Editing a nanobody against an MmcQ/YjbR family protein

The surface this nanobody covers is made mostly of loops, with a few strands alongside, and it mixes aromatic rings with positively charged lysines. It belongs to our target, a putative DNA-binding protein of the MmcQ/YjbR family from Lactobacillaceae. All the structures here are computed, and every effect on binding is estimated from those models rather than measured.

The target sequence: MHRQELIDLVKLTTHSFEDYPFNTAHRQDKIIWTVMRRVTNQKIIALIFEKNDALMIDLKLTPDHGEIMRQRQGVYPGYHMNKTHWNNIIVNDTDLSKTELINMIKESDRLTS

The starting nanobody: DVQLVESGGGLVQPGGSLRLSCAYSGSVYDNDIMDWYRQAPGKERELVAGIEWDGIKDADSTNYADSVKGRFTISRDSAKNTVYLQMNSLKPEDTAVYYCNAWVATDYLAGEYWGQGTQVTVSS

Numbering runs sequentially along each chain, not by an antibody scheme. Edits are always to the binder, and each round is compared with the parent sequence, the best design so far.

We begin with Asp30Tyr/Trp103Glu. Asp30, in CDR1, only grazes the target's Met81 and Lys83, while Trp103, in CDR3, rests against target Phe22, Trp33 and His80. Predicted binding is about the same, so the parent stays. Tyr30 reaches target Asn82, and Glu103 keeps Phe22 and makes a backbone hydrogen bond to His80. Gains may offset losses, or the large ring may be dispensable.

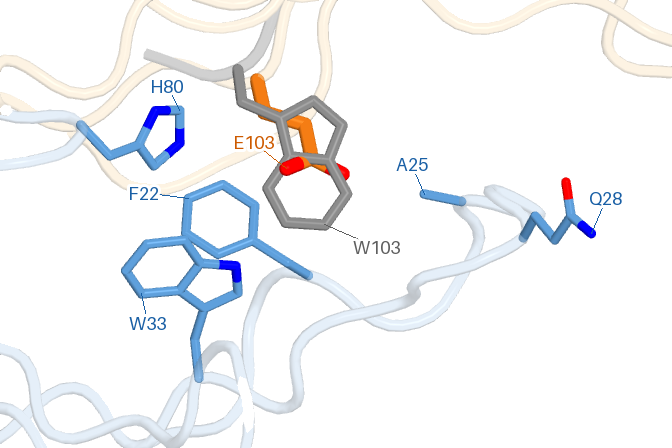
Trp103Glu near target Phe22, Trp33 and His80, with the old side chain gray, the new one orange and target residues blue. In every panel, a dashed line is a polar contact in that particular model; the text goes by what most predictions agree on, which may be fewer bonds.

Next comes Asp32Ser/Asp54Ile. Asp32 touches target Tyr79 and His80, hydrogen-bonds to the His80 backbone and forms a salt bridge with Lys83. Asp54, in CDR2, also lies against Tyr79. The pair weakens predicted binding and is dropped. The model finds no reliable placement for the binder. Losing two negative charges near a lysine-bearing surface could matter, but we cannot separate the edits.

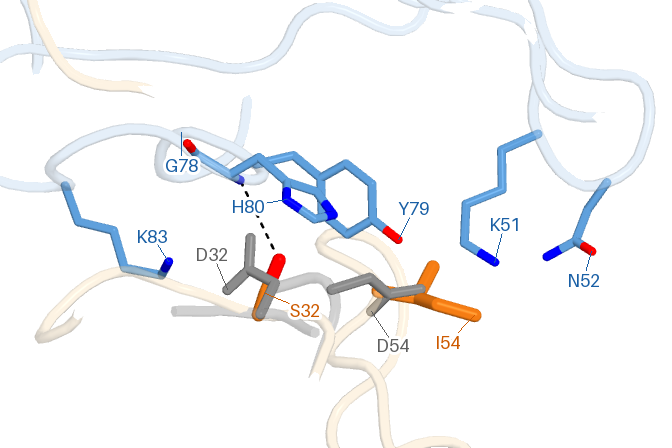
Asp32Ser/Asp54Ile beside target Lys51, Tyr79, His80 and Lys83.

Round three is Asp54Ser/Asp107Ser/Tyr108Pro. Asp54 touches target Tyr79. In CDR3, Asp107 makes a backbone-to-backbone hydrogen bond with target Ile44 and a salt bridge with Lys60, and Tyr108 packs against and hydrogen-bonds to Lys43. Predicted binding is weaker, and the parent stands. The placement is again uncertain. Serine cannot form that salt bridge, and proline may distort the neighboring backbone.

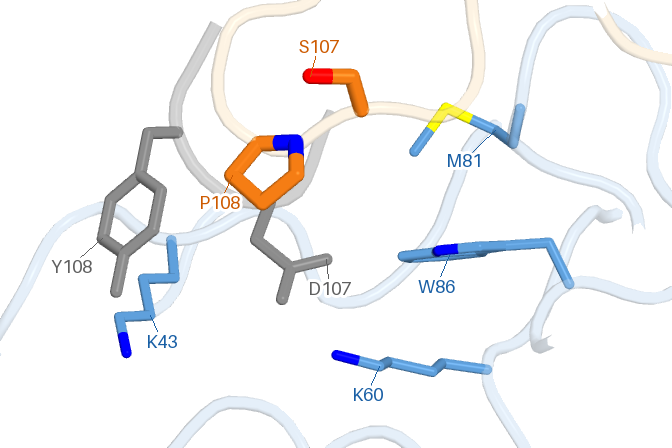
Asp107Ser/Tyr108Pro laid onto the parent's pose, near target Lys43 and Lys60.

Now take Asp35Leu/Asp107Ile. Asp35 has no consistent target contact, while Asp107 holds target Ile44 and Lys60. This variant is predicted to bind more weakly and is set aside. With no trustworthy complex to inspect, we can only suspect that a hydrocarbon side chain is a poor partner for the lysine.

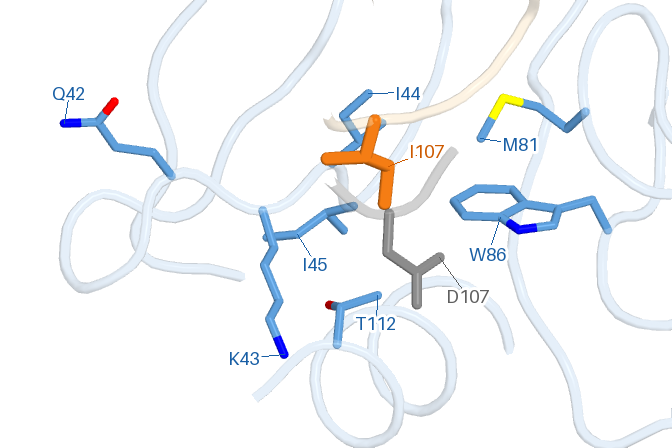
Asp107Ile laid onto the parent's pose, near target Lys43, Ile44 and Trp86.

Round five brings Gly55Pro/Ala105Val. Gly55 brushes target Tyr76 and Pro77, and Ala105 sits against Met81. Predicted binding is stronger, and both edits enter the parent sequence. Pro55 now lies on target Tyr79, and Val105 reaches Phe22 as well as Met81. Each adds nonpolar surface against an aromatic ring, and proline may also steady CDR2.

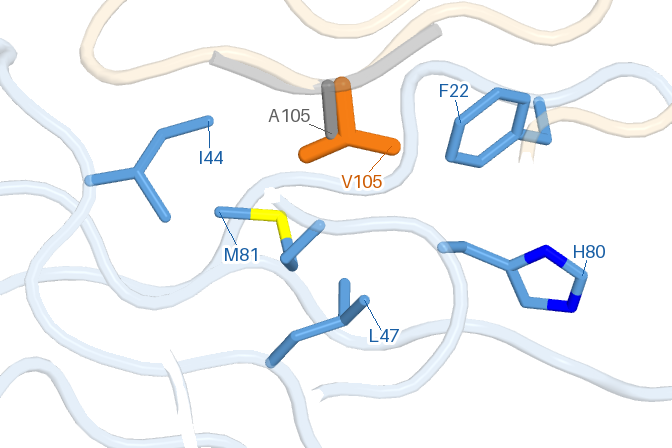
Ala105Val among target Phe22, Ile44, Leu47, His80 and Met81.

Then we have Ile56Phe/Asp107Phe/Ala110His. Ile56 touches target Tyr76, Asp107 pairs with Lys60, and Ala110 nestles against Pro21 and Phe22. The prediction is for much weaker binding, so nothing is kept. No dependable binding arrangement emerges. The missing charge at 107 and crowding at 110 are both plausible causes.

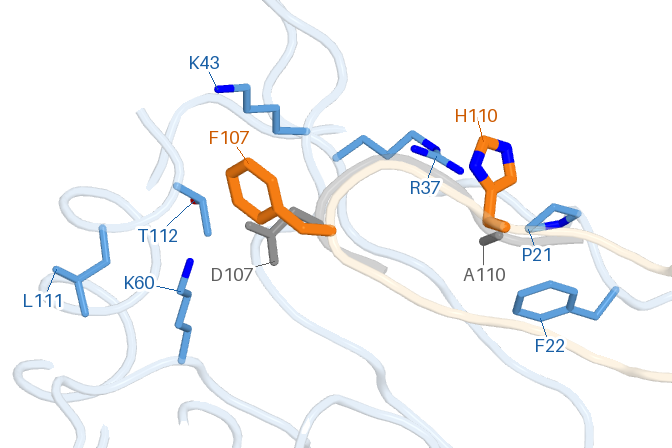
Ala110His/Asp107Phe near target Pro21, Phe22 and Lys60.

Round seven tries Ile33Val/Thr106Asp. The binder's Ile33 leans on target His80, and Thr106 skims Ile44 and Met81. Predicted binding is essentially unchanged, and the parent remains. Val33 still meets His80, and Asp106 stays peripheral, now also brushing Asn82. The histidine contact apparently survives a slightly shorter side chain.

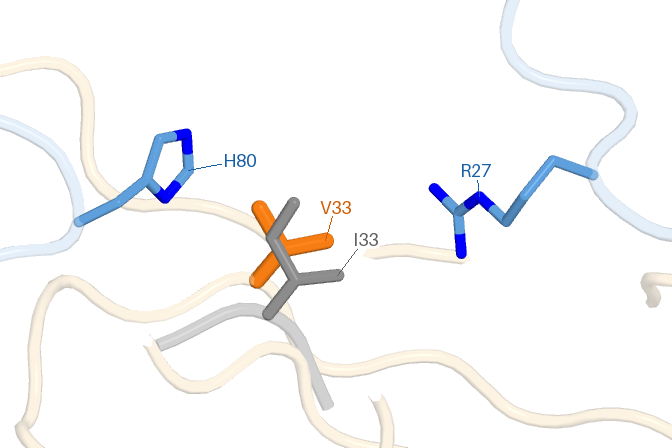
Ile33Val beside target Arg27 and His80.

Consider Asp58Gly/Val105Ala. Asp58 makes no regular contact with the target, while Val105 packs against Phe22 and Met81. There is little difference in predicted binding, so we keep the parent. Gly58 has no partner either, Ala105 makes only glancing contacts, and binder Glu52 ends up near the like-charged target Asp29. This hints that Pro55 mattered more in round five, although the edit at 58 clouds the comparison.

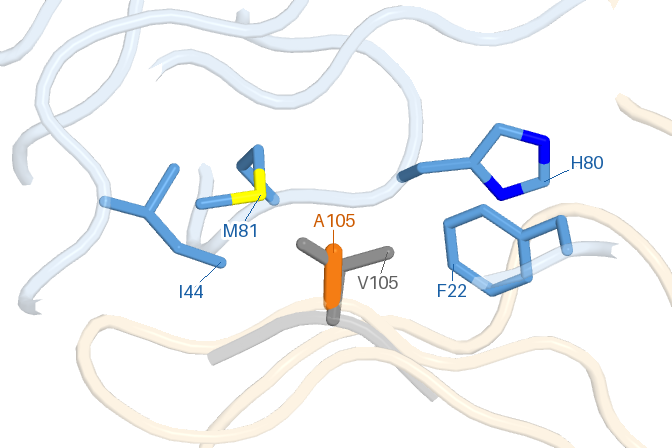
Val105Ala near target Phe22, His80 and Met81.

Round nine is Asn31His/Asp107Trp/Ala110Phe. Asn31 has no steady partner, Asp107 engages target Ile44 and Lys60, and Ala110 touches Pro21 and Phe22. Predicted binding becomes much weaker, and the edits are discarded. The model cannot place this binder with confidence. As in round six, rings replace both the aspartate and the alanine, so lost charge and excess bulk remain entangled.

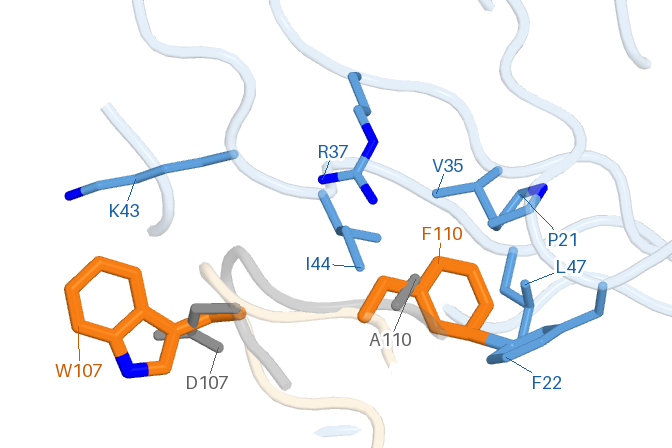
Ala110Phe/Asp107Trp near target Pro21, Phe22, Lys43 and Ile44.

We move to Ile56Trp/Trp103Met. Ile56 touches only target Tyr76, and in this parent Trp103 contacts target Phe22, Arg27 and Trp33. Predicted binding is much stronger, making this the new parent sequence. Trp56 spreads over target Lys51, Met56, Tyr76, Tyr79 and Asn88, and hydrogen-bonds to Asn88. Met103 keeps its predecessor's partners and adds a backbone hydrogen bond to His80, while binder Tyr29 leaves Asn82. Tryptophan seems well suited to position 56, offering both a broad face and a hydrogen-bond donor, though the edits arrive together.

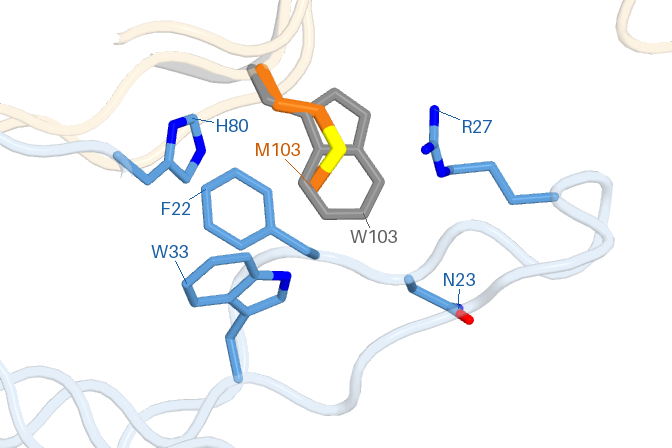
Trp103Met among target Phe22, Arg27, Trp33 and His80.

Round eleven applies Trp56Ile/Met103Trp/Val105Ala. Trp56 covers the patch around target Tyr76 and Asn88, Met103 contacts Phe22, Arg27, Trp33 and His80, and Val105 touches Phe22, His80 and Met81. These reversions leave predicted binding much weaker and are not adopted. Ile56 reaches only target Tyr76 and Ile90, Trp103 loses Trp33 but keeps the backbone bond to His80, and Ala105 retains just Met81. Binder Asp32 recovers its salt bridge, but that apparently cannot offset the shrunken contacts.

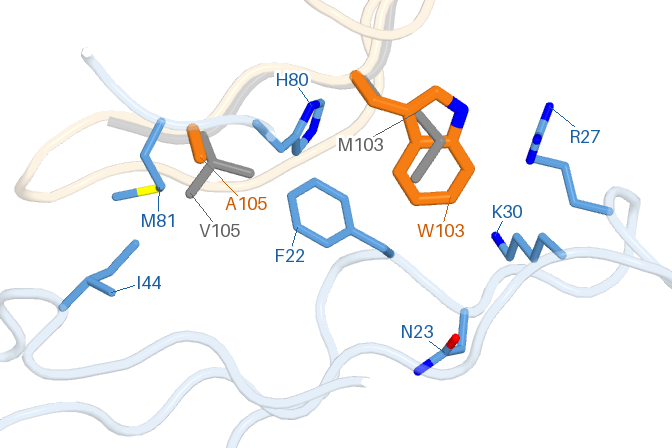
Met103Trp/Val105Ala near target Phe22, Arg27, His80 and Met81.

Next is Asp32Gln/Asp35His/Ala110Ile. In the current parent, Asp32 only grazes target His80, Asp35 forms a salt bridge with Arg27, and Ala110 sits on Pro21 and Phe22. Binding is predicted to be much weaker, and the parent holds. Gln32 remains marginal and His35 loses the salt bridge. Ile110 additionally reaches target Val35 and Ile44, yet backbone hydrogen bonds from binder 103 to His80 and from 108 to Arg37 disappear. The larger side chain may be pushing CDR3 out of position, and the lost charge pair may contribute.

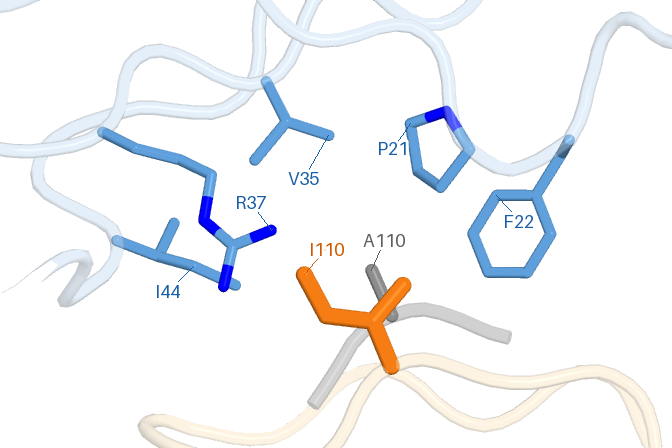
Ala110Ile against target Pro21, Phe22, Val35 and Ile44.

Round thirteen makes the edits Tyr29Ser/Tyr108Thr. Tyr29 by now has no stable contact, while Tyr108 rests on target Lys43 and makes a backbone hydrogen bond to Arg37. Predicted binding strengthens, and both edits are carried forward. Ser29 also stays clear of the target, Thr108 preserves the tyrosine's interactions, and binder Asn31 gains contact with Lys83. The ring at 108 seems unnecessary, but these modest changes do not really explain the gain.

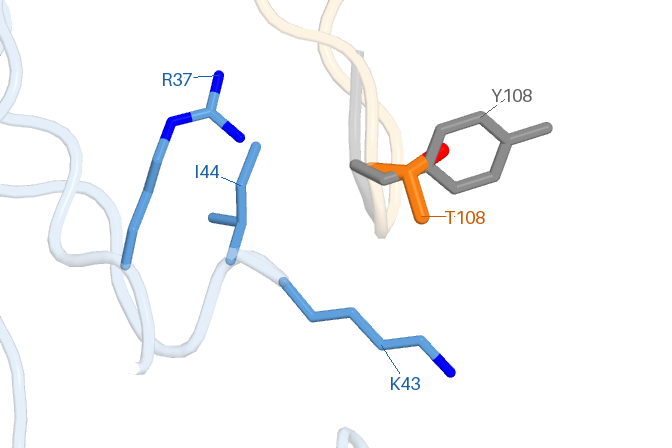
Tyr108Thr beside target Arg37, Lys43 and Ile44.

Within CDR1 we then have Asp32Ser/Ile33Pro/Met34Ile. Asp32 brushes target His80, Ile33 packs against it, and Met34 has no lasting contact. The result is stronger predicted binding and a new parent sequence. Of the edited residues only Pro33 touches the target, still at His80. Binder Glu52 and Met103 now pack on that histidine too, and Glu112 gains Phe22, while Val105 leaves His80 and Asp107 loses a hydrogen bond to Trp86. A reshaped CDR1 may seat its neighbors better. Notice that Asp32Ser also appeared in round two, with a different parent and companion edit.

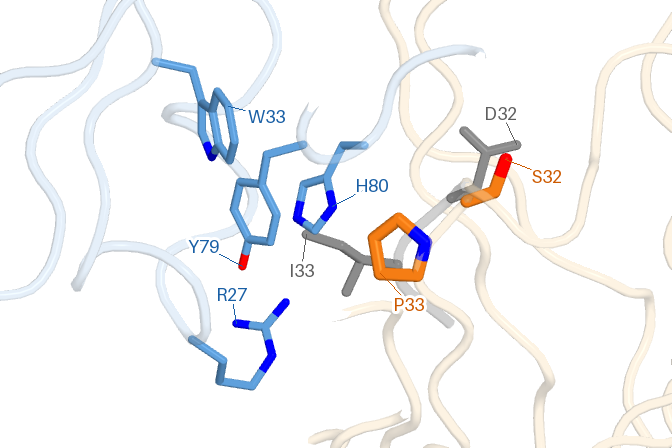
Ile33Pro/Asp32Ser near target Tyr79 and His80.

Round fifteen is Glu52Gly/Asp107Asn. Glu52 hydrogen-bonds to target Tyr79 and lies against both it and His80, and Asp107 holds Ile44 and Lys60. Predicted binding weakens, so the parent is retained. Gly52 loses those contacts. Asn107 keeps the backbone bond to Ile44 but not the salt bridge. Since asparagine resembles aspartate in shape, this points toward the charge, although removing Glu52 could equally explain the result.

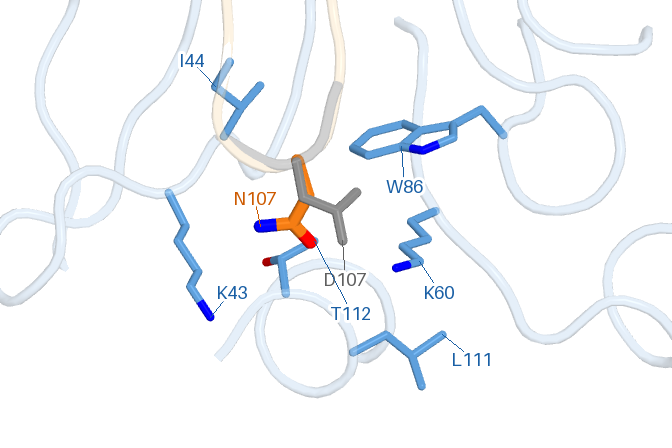
Asp107Asn near target Lys43, Ile44 and Lys60.

Now look at Pro33Leu/Leu109Phe. Pro33 sits on target His80, and Leu109 makes slight contact with Ile44. Weaker binding is predicted, and neither edit is kept. Leu33 still packs on His80 and Phe109 still only skims Ile44, so the contacts offer little explanation. Proline's restraint on the backbone may be what is missing.

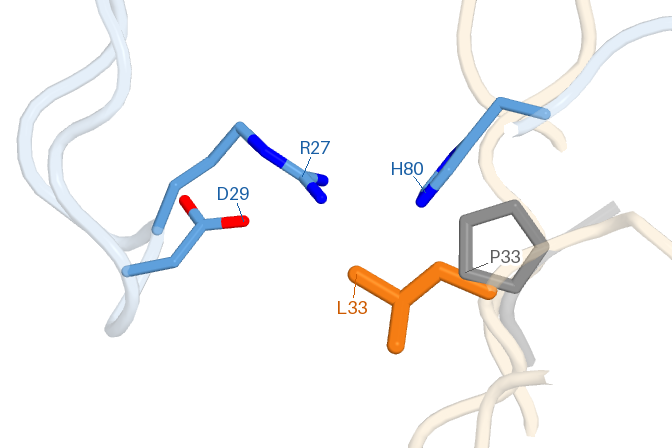
Pro33Leu beside target Arg27, Asp29 and His80.

Round seventeen is Pro33Ala/Trp56Ile. Pro33 contacts target His80, and Trp56 spans Lys51, Met56, Tyr76, Tyr79 and Asn88. Predicted binding is weaker, and the parent stays. Ala33 hardly reaches His80, Ile56 keeps only Tyr76, and binder Glu52 moves its hydrogen bond from Tyr79 to His80. The loss fits a role for the tryptophan's broad coverage, with the proline possibly contributing.

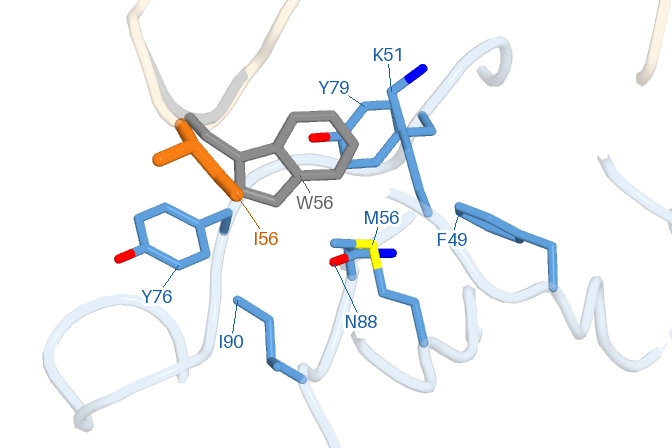
Trp56Ile near target Lys51, Met56, Tyr76, Tyr79 and Asn88.

The best design overall is the one from round fourteen. It carries Tyr29Ser/Asp32Ser/Ile33Pro/Met34Ile/Gly55Pro/Ile56Trp/Trp103Met/Ala105Val/Tyr108Thr, has a confidently modelled interface, and is predicted to bind much more strongly than the start.

Its sequence: DVQLVESGGGLVQPGGSLRLSCAYSGSVSDNSPIDWYRQAPGKERELVAGIEWDPWKDADSTNYADSVKGRFTISRDSAKNTVYLQMNSLKPEDTAVYYCNAMVVTDTLAGEYWGQGTQVTVSS

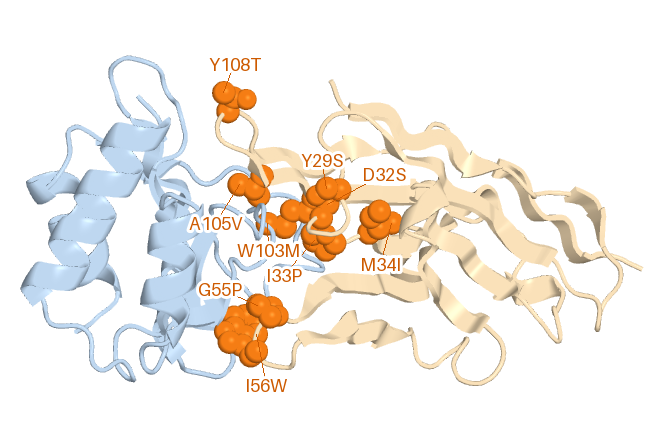
The whole final complex, with the target pale blue, the binder pale orange and side chains that differ from the start as orange spheres.

So what does this target want? Every edit came in company, so we are reading patterns. In CDR2, the predictions favor tryptophan at 56, covering the target's Tyr76 and Tyr79 and hydrogen-bonding to Asn88, supported by proline at 55 and glutamate at 52 against Tyr79. In CDR1, they favor proline at 33 on target His80, with Asn31 hydrogen-bonding to the Met81 backbone.

In CDR3, they favor moderately sized nonpolar side chains around target Phe22: methionine at 103 and, less decisively, valine at 105. Position 107 appears to need aspartate facing Lys60, since every variant replacing it has weaker predicted binding. Threonine suffices at 108, where the backbone bonds to target Arg37, and alanine suits 110 against Pro21 and Phe22.

The predictions argue against neutralizing 107, enlarging 110 or shrinking the tryptophan at 56, and they counsel caution in removing the acids at 35, 52 and 54. Extra bulk looks useful where the target has a broad patch to receive it, and risky where it may disturb the backbone hydrogen bonds of CDR3.